Biochemist: The target is a ribosomal-protein-S18p-alanine acetyltransferase from unclassified Deltaproteobacteria: MSSWQLGTINQADELEPILAIEQRSFRWPWGRLSFEGELSCQNACNYIVKSCANGTGEQVVAYAFFRLAADELHLLKIAVSPAWRGHGIATRLLERCFTIRAKQGATSVHLEVRPSNTAAIELYLKLGFEVIGRRHKYYADTKEDAVLMMKNLKEEL

The starting design is a 64-residue minibinder: NDNKELTMEEMKKIIREQYSKRQAKEFIKIIEEEFKGFPTVSYKIFMEVMLQLERAYGRDNIAI

A model of the two together, with the target as the first chain:
Amino acid sequence: MSSWQLGTINQADELEPILAIEQRSFRWPWGRLSFEGELSCQNACNYIVKSCANGTGEQVVAYAFFRLAADELHLLKIAVSPAWRGHGIATRLLERCFTIRAKQGATSVHLEVRPSNTAAIELYLKLGFEVIGRRHKYYADTKEDAVLMMKNLKEEL
Amino acid sequence: NDNKELTMEEMKKIIREQYSKRQAKEFIKIIEEEFKGFPTVSYKIFMEVMLQLERAYGRDNIAI
Repeated sequence: MSSWQLGTINQADELEPILAIEQRSFRWPWGRLSFEGELSCQNACNYIVKSCANGTGEQVVAYAFFRLAADELHLLKIAVSPAWRGHGIATRLLERCFTIRAKQGATSVHLEVRPSNTAAIELYLKLGFEVIGRRHKYYADTKEDAVLMMKNLKEEL
Repeated sequence: NDNKELTMEEMKKIIREQYSKRQAKEFIKIIEEEFKGFPTVSYKIFMEVMLQLERAYGRDNIAI
């Protein structure tokens, strides 16, 4: 059985495992500057998932970076290590994060996604996001618009 | 350190060390145009520009 543990990330934590996953996961990965910037922000809400690997100690499986602006949670980055994909880890991570943040006052979650990323859009729809708009030429590499999506978190009423 | 001045070749070296070949190729093209005509650029300004580029190109937020 898996033994995955959710934790928070702060400025004192090592970024090297996150940078390694990021480099293998995105065509245009964030670098250290971006991650350090998020960790130094007071409004950052950042999460890491670790597992115990046999004979190698703990390893980073996934991470999610959010920014809280007033009562709006903004999803900036979520990645699952390539070796751990296809096991529903991203869904579980996001659901746990949304529950935690809703209990602490967040009322909505917002994100941008490429129209061409139909798998991500389908995941977000299943998680209760709705399309609420578009942002013109948001993606620098392709000049695609962003699809803007929002999820209501007020289930705690 | 923020006031340290960097030549174009010093900036390119930093970029090649910190980024993938794809990223470095694109970012070097941009900084060559951005800093055209300046013999040096302060470390602070260089790092601010590099953060802006990382975020502009790194807007893909999901890998699952």

How does it sit?

Structural biologist: Its second and third helices lie against the target's Arg27–Ser34 stretch, while its tail reaches the strand bearing target Lys77 and Ile78. All structures and outcomes here are model predictions, untested by experiment.

Biochemist: What happens with p.Gln23Met and p.Arg59Met in the binder?

Structural biologist: The mutant is predicted to bind more weakly, with no reliable pose. Binder Gln23, in helix two, and Arg59, in the tail, hydrogen-bond to the backbones of target Pro29 and Tyr138, respectively. Methionine's side chain cannot donate such bonds, though either substitution could be responsible.

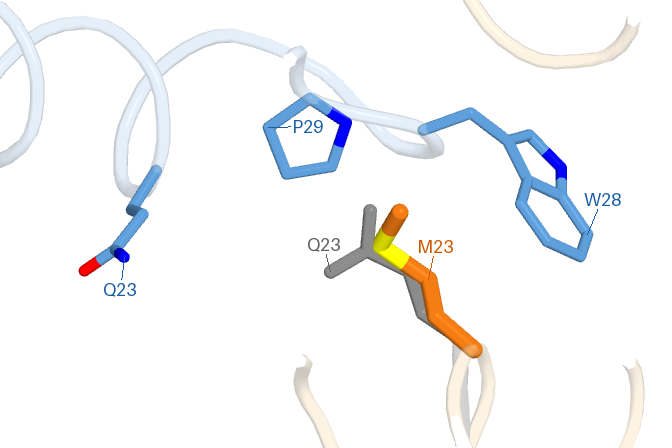
Binder p.Gln23Met beside target Trp28 and Pro29, with old side chains gray, new ones orange and target residues blue. Each close-up shows one of several predicted models, with close polar atoms joined by dashes; some don't hold up in repeat predictions, and the text doesn't count them.

Biochemist: And p.Tyr57Lys, p.Asp60Ala and p.Ile64Val?

Structural biologist: A large predicted loss, leaving the placement uncertain. Binder Tyr57 rests against target Trp28, Asp60 forms a salt bridge with target Arg114, and Ile64 touches target Val80. Losing the ring or the acid could plausibly explain it.

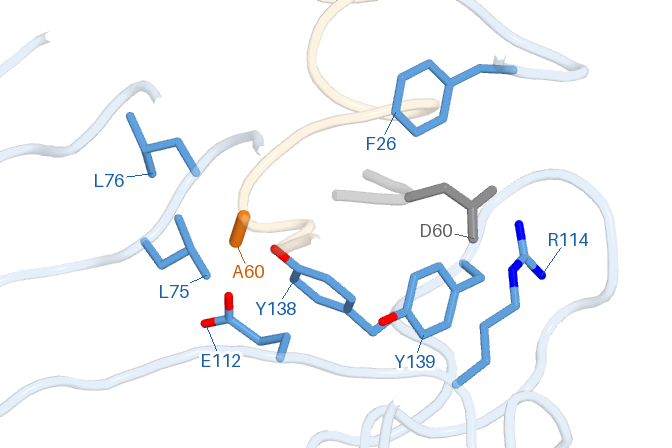
Binder p.Asp60Ala, overlaid on the earlier pose, near target Phe26 and Arg114.

Biochemist: What about p.Arg59Ile alone?

Structural biologist: It is predicted to be severely damaging, and no dependable pose emerges. Arginine lies along target Tyr138 and Tyr139. Short, branched isoleucine probably lacks the reach and charged tip that suit those rings.

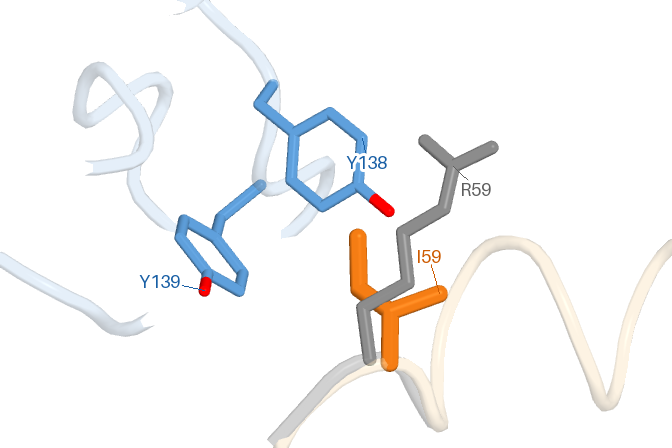
Binder p.Arg59Ile beside target Tyr138 and Tyr139.

Biochemist: How do p.Glu54Asn, p.Asn61Tyr and p.Ile62Val fare?

Structural biologist: They score far below the parent sequence, without a convincing pose. Binder Glu54, in helix three, hydrogen-bonds to target Gly31 and Ser34; asparagine may fall short. In the tail, tyrosine could crowd Asn61's pairing with target Ile78, while valine offers less packing against target Tyr124.

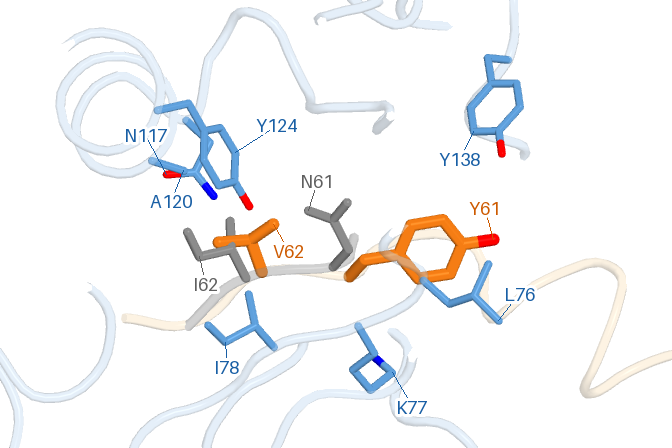
Binder p.Asn61Tyr and p.Ile62Val near target Ile78 and Tyr124.

Biochemist: And p.Met50Gln with p.Asp60Phe?

Structural biologist: The pair is predicted to impair binding greatly, and the docking becomes uncertain. Binder Met50 only grazes target Leu33, so suspicion falls on phenylalanine, which cannot replace Asp60's salt bridge.

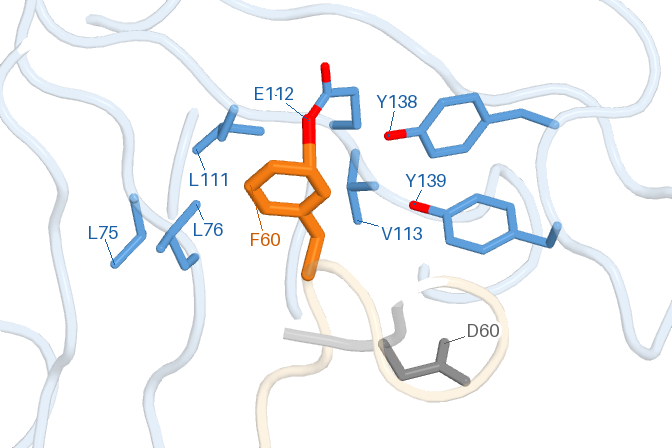
Binder p.Asp60Phe near target Leu75, Glu112 and Tyr138.

Biochemist: What do p.Glu54His and p.Ile62Leu do?

Structural biologist: This mutant is predicted to bind far more weakly, with no settled position. Histidine may not reproduce glutamate's hydrogen bonds, and leucine's different branching may fit poorly against target Ile78 and Tyr124.

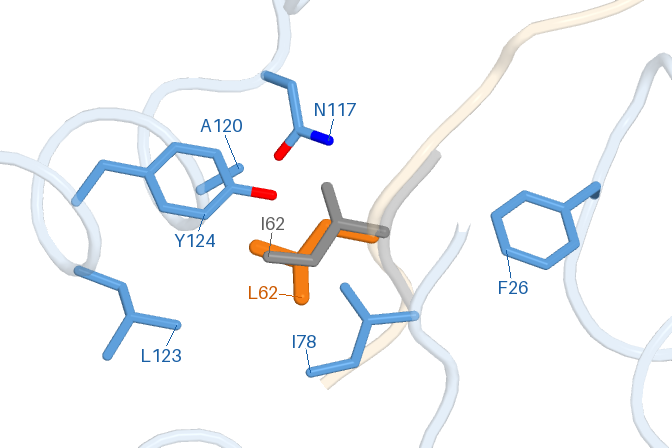
Binder p.Ile62Leu near target Ile78, Ala120 and Tyr124.

Biochemist: What about p.Ser20Asn with p.Ile64Asp?

Structural biologist: A predicted gain, making this the parent sequence. Binder loop residue 20, previously without a steady contact, now hydrogen-bonds to target Arg27's backbone. Residue 64 trades packing on target Val80, Ala90 and Leu123 for a hydrogen bond to target Asn117. Either new bond might help, although binder Glu54 and Ile62 lose some contacts.

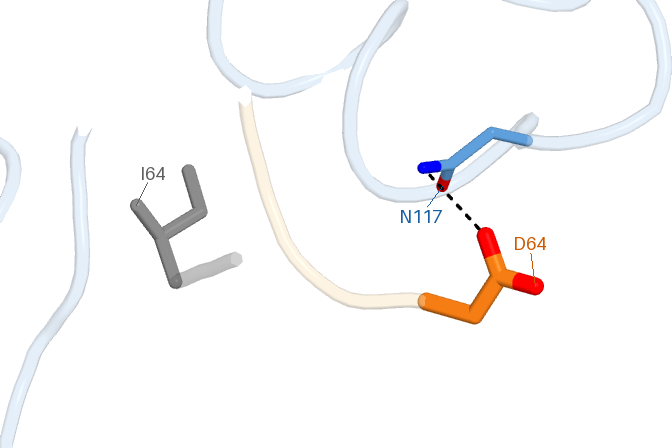
Binder p.Ile64Asp beside target Asn117, with the old binder overlaid on the new pose.

Biochemist: And p.Leu51Tyr?

Structural biologist: It is predicted to be advantageous and is carried forward. Like leucine, tyrosine sits in helix three against target Leu33 and Ser34, but its broader ring may seat the helix better. Binder Glu54 also regains its packing on target Gly31 and its bond to target Ser34's backbone.

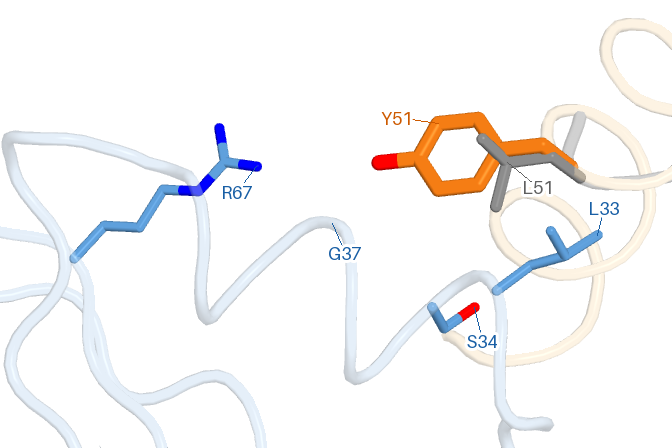
Binder p.Leu51Tyr beside target Leu33 and Ser34.

Biochemist: How about p.Ser42Thr with p.Arg59Lys?

Structural biologist: They are predicted to be tolerated, scoring about level, so the parent sequence stays. Binder loop residue 42 has no steady contact either way. Lysine loses the bond to target Tyr138's backbone but still lies along both tyrosines, suggesting that a long, positive side chain suffices.

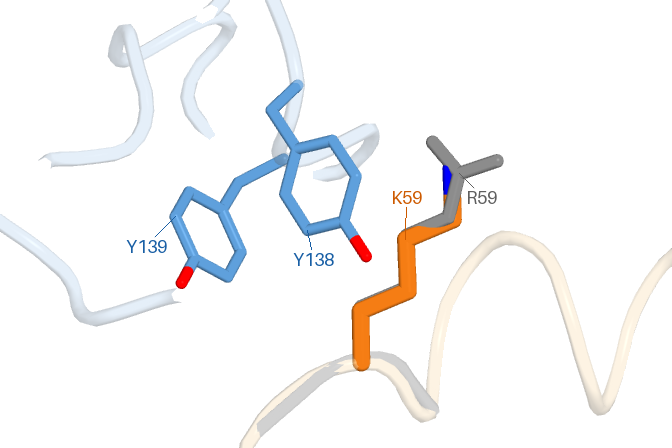
Binder p.Arg59Lys against target Tyr138 and Tyr139.

Biochemist: And p.Arg22Val, p.Gln23Arg and p.Ile62Lys?

Structural biologist: They are predicted to be highly damaging, leaving no trustworthy pose. Binder Arg22 and Gln23 grip target Arg27 through Pro29 with packing and backbone bonds, which these replacements may disrupt. Lysine also brings charge to Ile62's hydrophobic site.

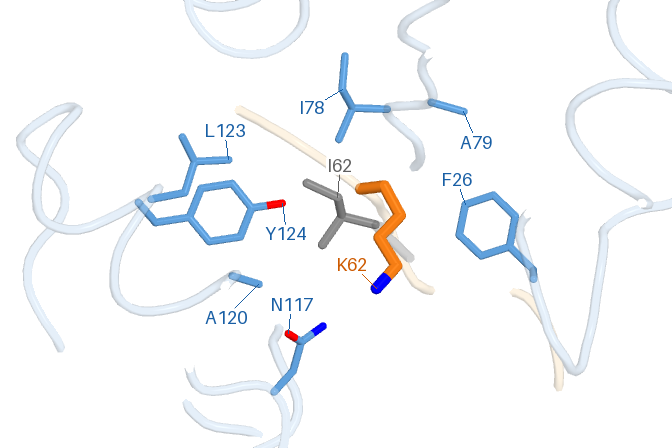
Binder p.Ile62Lys, overlaid on the earlier pose, near target Ile78 and Tyr124.

Biochemist: What of p.Gln23Asn, p.Phe27Leu and p.Glu54Lys?

Structural biologist: The mutant scores far below the parent sequence and cannot be placed reliably. Binder Phe27 merely brushes target Trp28. Likelier causes are asparagine's shorter reach toward target Pro29, or lysine's inability to accept Glu54's hydrogen bonds.

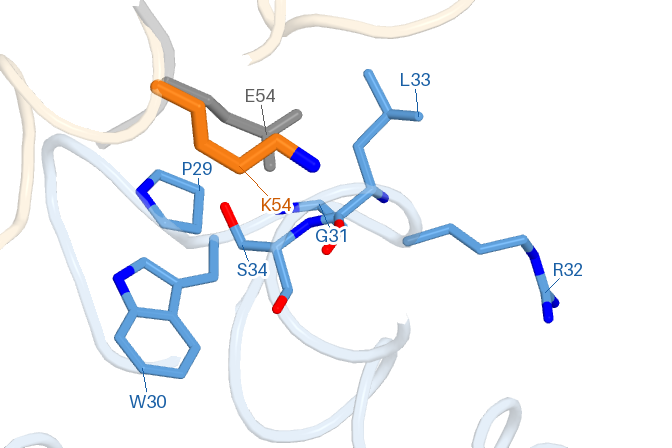
Binder p.Glu54Lys, overlaid on the earlier pose, near target Gly31 and Ser34.

Biochemist: And p.Lys4Glu, p.Lys29Arg and p.Arg59Lys?

Structural biologist: Predicted binding is essentially unchanged, and none is kept. Binder positions 4 and 29 make no steady target contact, while Lys59 preserves the tyrosine packing without the backbone bond.

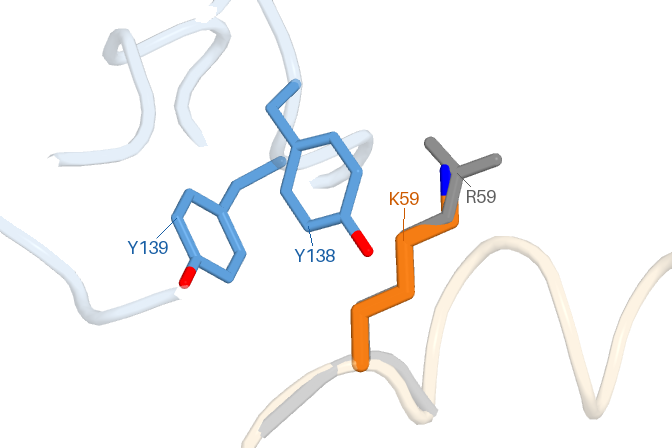
Binder p.Arg59Lys next to target Tyr138 and Tyr139.

Biochemist: What about just p.Lys29Arg and p.Arg59Lys?

Structural biologist: They score about level with the parent sequence, which stays. Lys59 packs as before. Binder Asp64 loses its bond to target Asn117, suggesting that bond is dispensable.

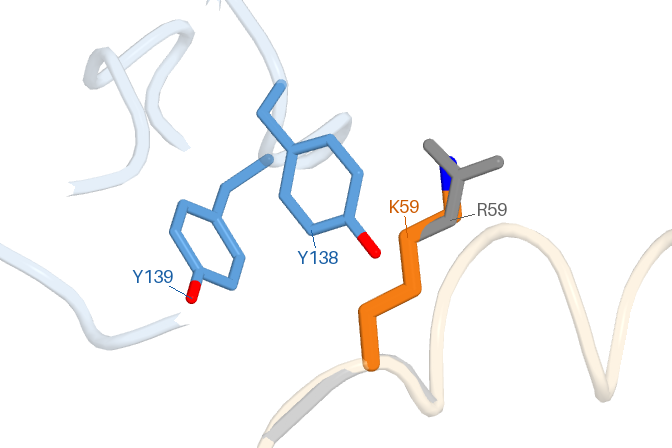
Binder p.Arg59Lys alongside target Tyr138 and Tyr139.

Biochemist: How do p.Tyr19Phe, p.Glu54Tyr and p.Arg55Gln fare?

Structural biologist: A steep predicted loss, with the pose unresolved. Binder Tyr19 hardly meets target Leu33. More probably, a bulky ring disturbs Glu54's bonding site, or neutral glutamine costs Arg55's salt bridge with target Glu38.

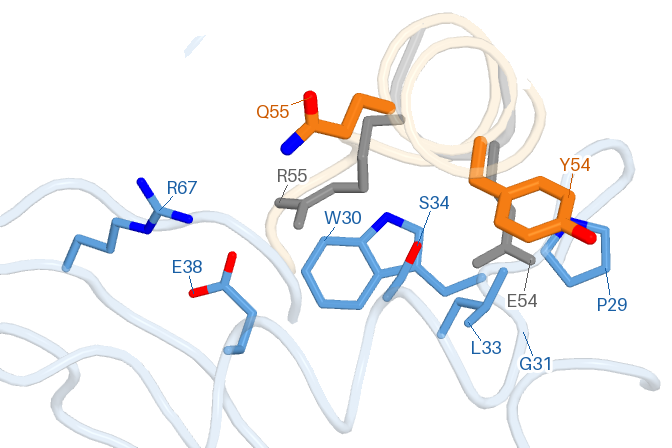
Binder p.Glu54Tyr and p.Arg55Gln, overlaid on the earlier pose, near target Gly31, Ser34 and Glu38.

Biochemist: And p.Tyr19Ser, p.Arg22Pro and p.Phe27Tyr?

Structural biologist: Together they are predicted to impair binding severely. Binder Tyr27 gains packing and a hydrogen bond with target Trp28, but Ser19 has no steady contact and Asp64's bond disappears. Proline gives up Arg22's hold on target Arg27 and scarcely reaches target Trp28, which may outweigh the new contacts.

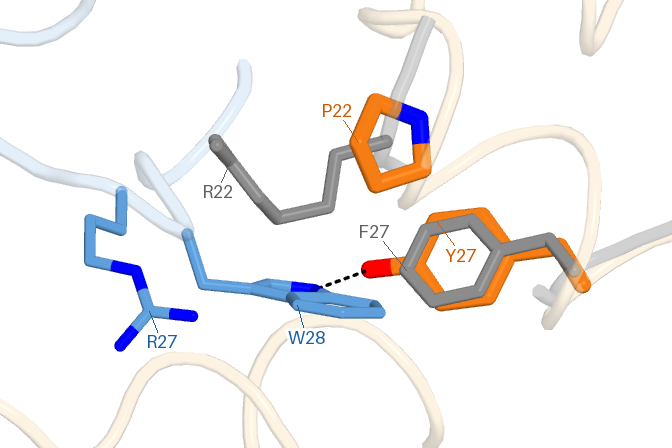
Binder p.Arg22Pro and p.Phe27Tyr beside target Arg27 and Trp28.

Biochemist: What about p.Lys4Glu with p.Arg59Lys?

Structural biologist: The pair is predicted to be neutral and is not retained. Binder Glu4 finds no steady partner, and Lys59 again covers the target tyrosines without the hydrogen bond.

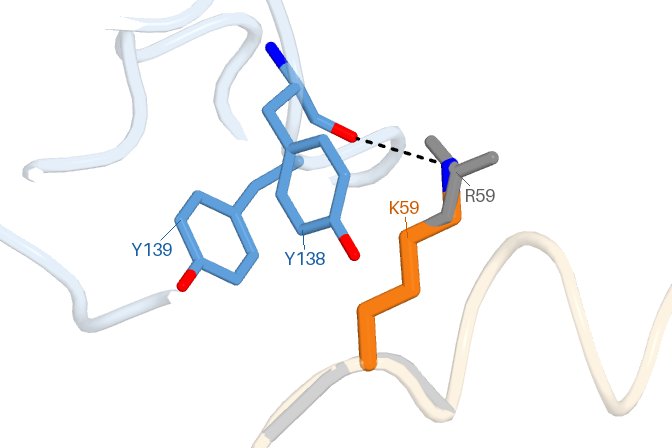
Binder p.Arg59Lys near target Tyr138 and Tyr139.

Biochemist: And p.Phe38Glu, p.Met50Leu and p.Arg59Lys?

Structural biologist: This mutant is predicted to bind more tightly and becomes the parent sequence. Binder loop residue 38 stays clear of steady contact, and Leu50, like methionine, skims target Leu33. Lys59 now keeps the bond to target Tyr138's backbone, while Asp64's bond is lost. These contacts don't explain the gain, and no single substitution can be credited.

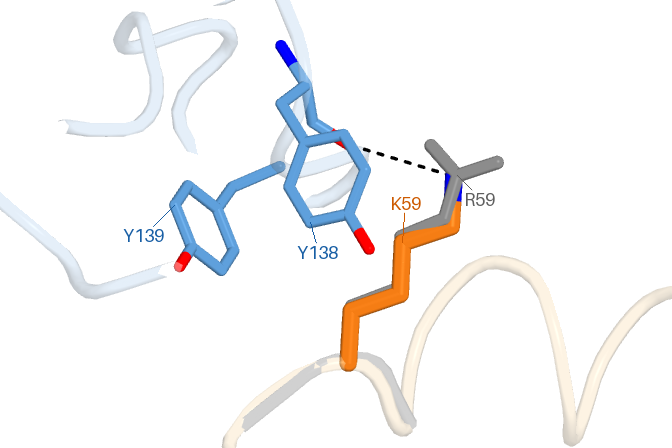
Binder p.Arg59Lys with target Tyr138 and Tyr139.

Biochemist: Which design comes out best?

Structural biologist: That one, carrying p.Ser20Asn, p.Phe38Glu, p.Met50Leu, p.Leu51Tyr, p.Arg59Lys and p.Ile64Asp. It is predicted to bind far more tightly than the start, with a confidently modelled interface: NDNKELTMEEMKKIIREQYNKRQAKEFIKIIEEEFKGEPTVSYKIFMEVLYQLERAYGKDNIAD

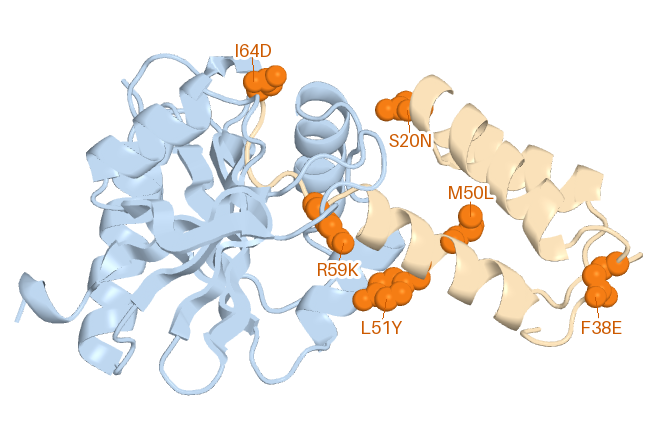
The final complex, with the target pale blue, the binder pale orange and side chains that differ from the start as orange spheres.

Biochemist: So what does this target want?

Structural biologist: The predictions favor tyrosine at binder position 51, against target Leu33 and Ser34, and a long, positive side chain at 59, along target Tyr138 and Tyr139. Those preferences have the most direct support.

Evidence from combined substitutions also favors keeping binder Arg22, Gln23 and Tyr57 around target Trp28, and Glu54 to accept hydrogen bonds from target Gly31 and Ser34. Binder Arg55 and Asp60 supply opposite charges for target Glu38 and Arg114, while small, polar Asn61 and hydrophobic Ile62 fit beside target Ile78. Polar residues suit binder positions 20 and 64.

The predictions weigh against hydrophobic replacements at binder positions 59 and 60, proline at 22, and changes at 23, 54 or 62, where even conservative substitutions appear only in mutants that score lower.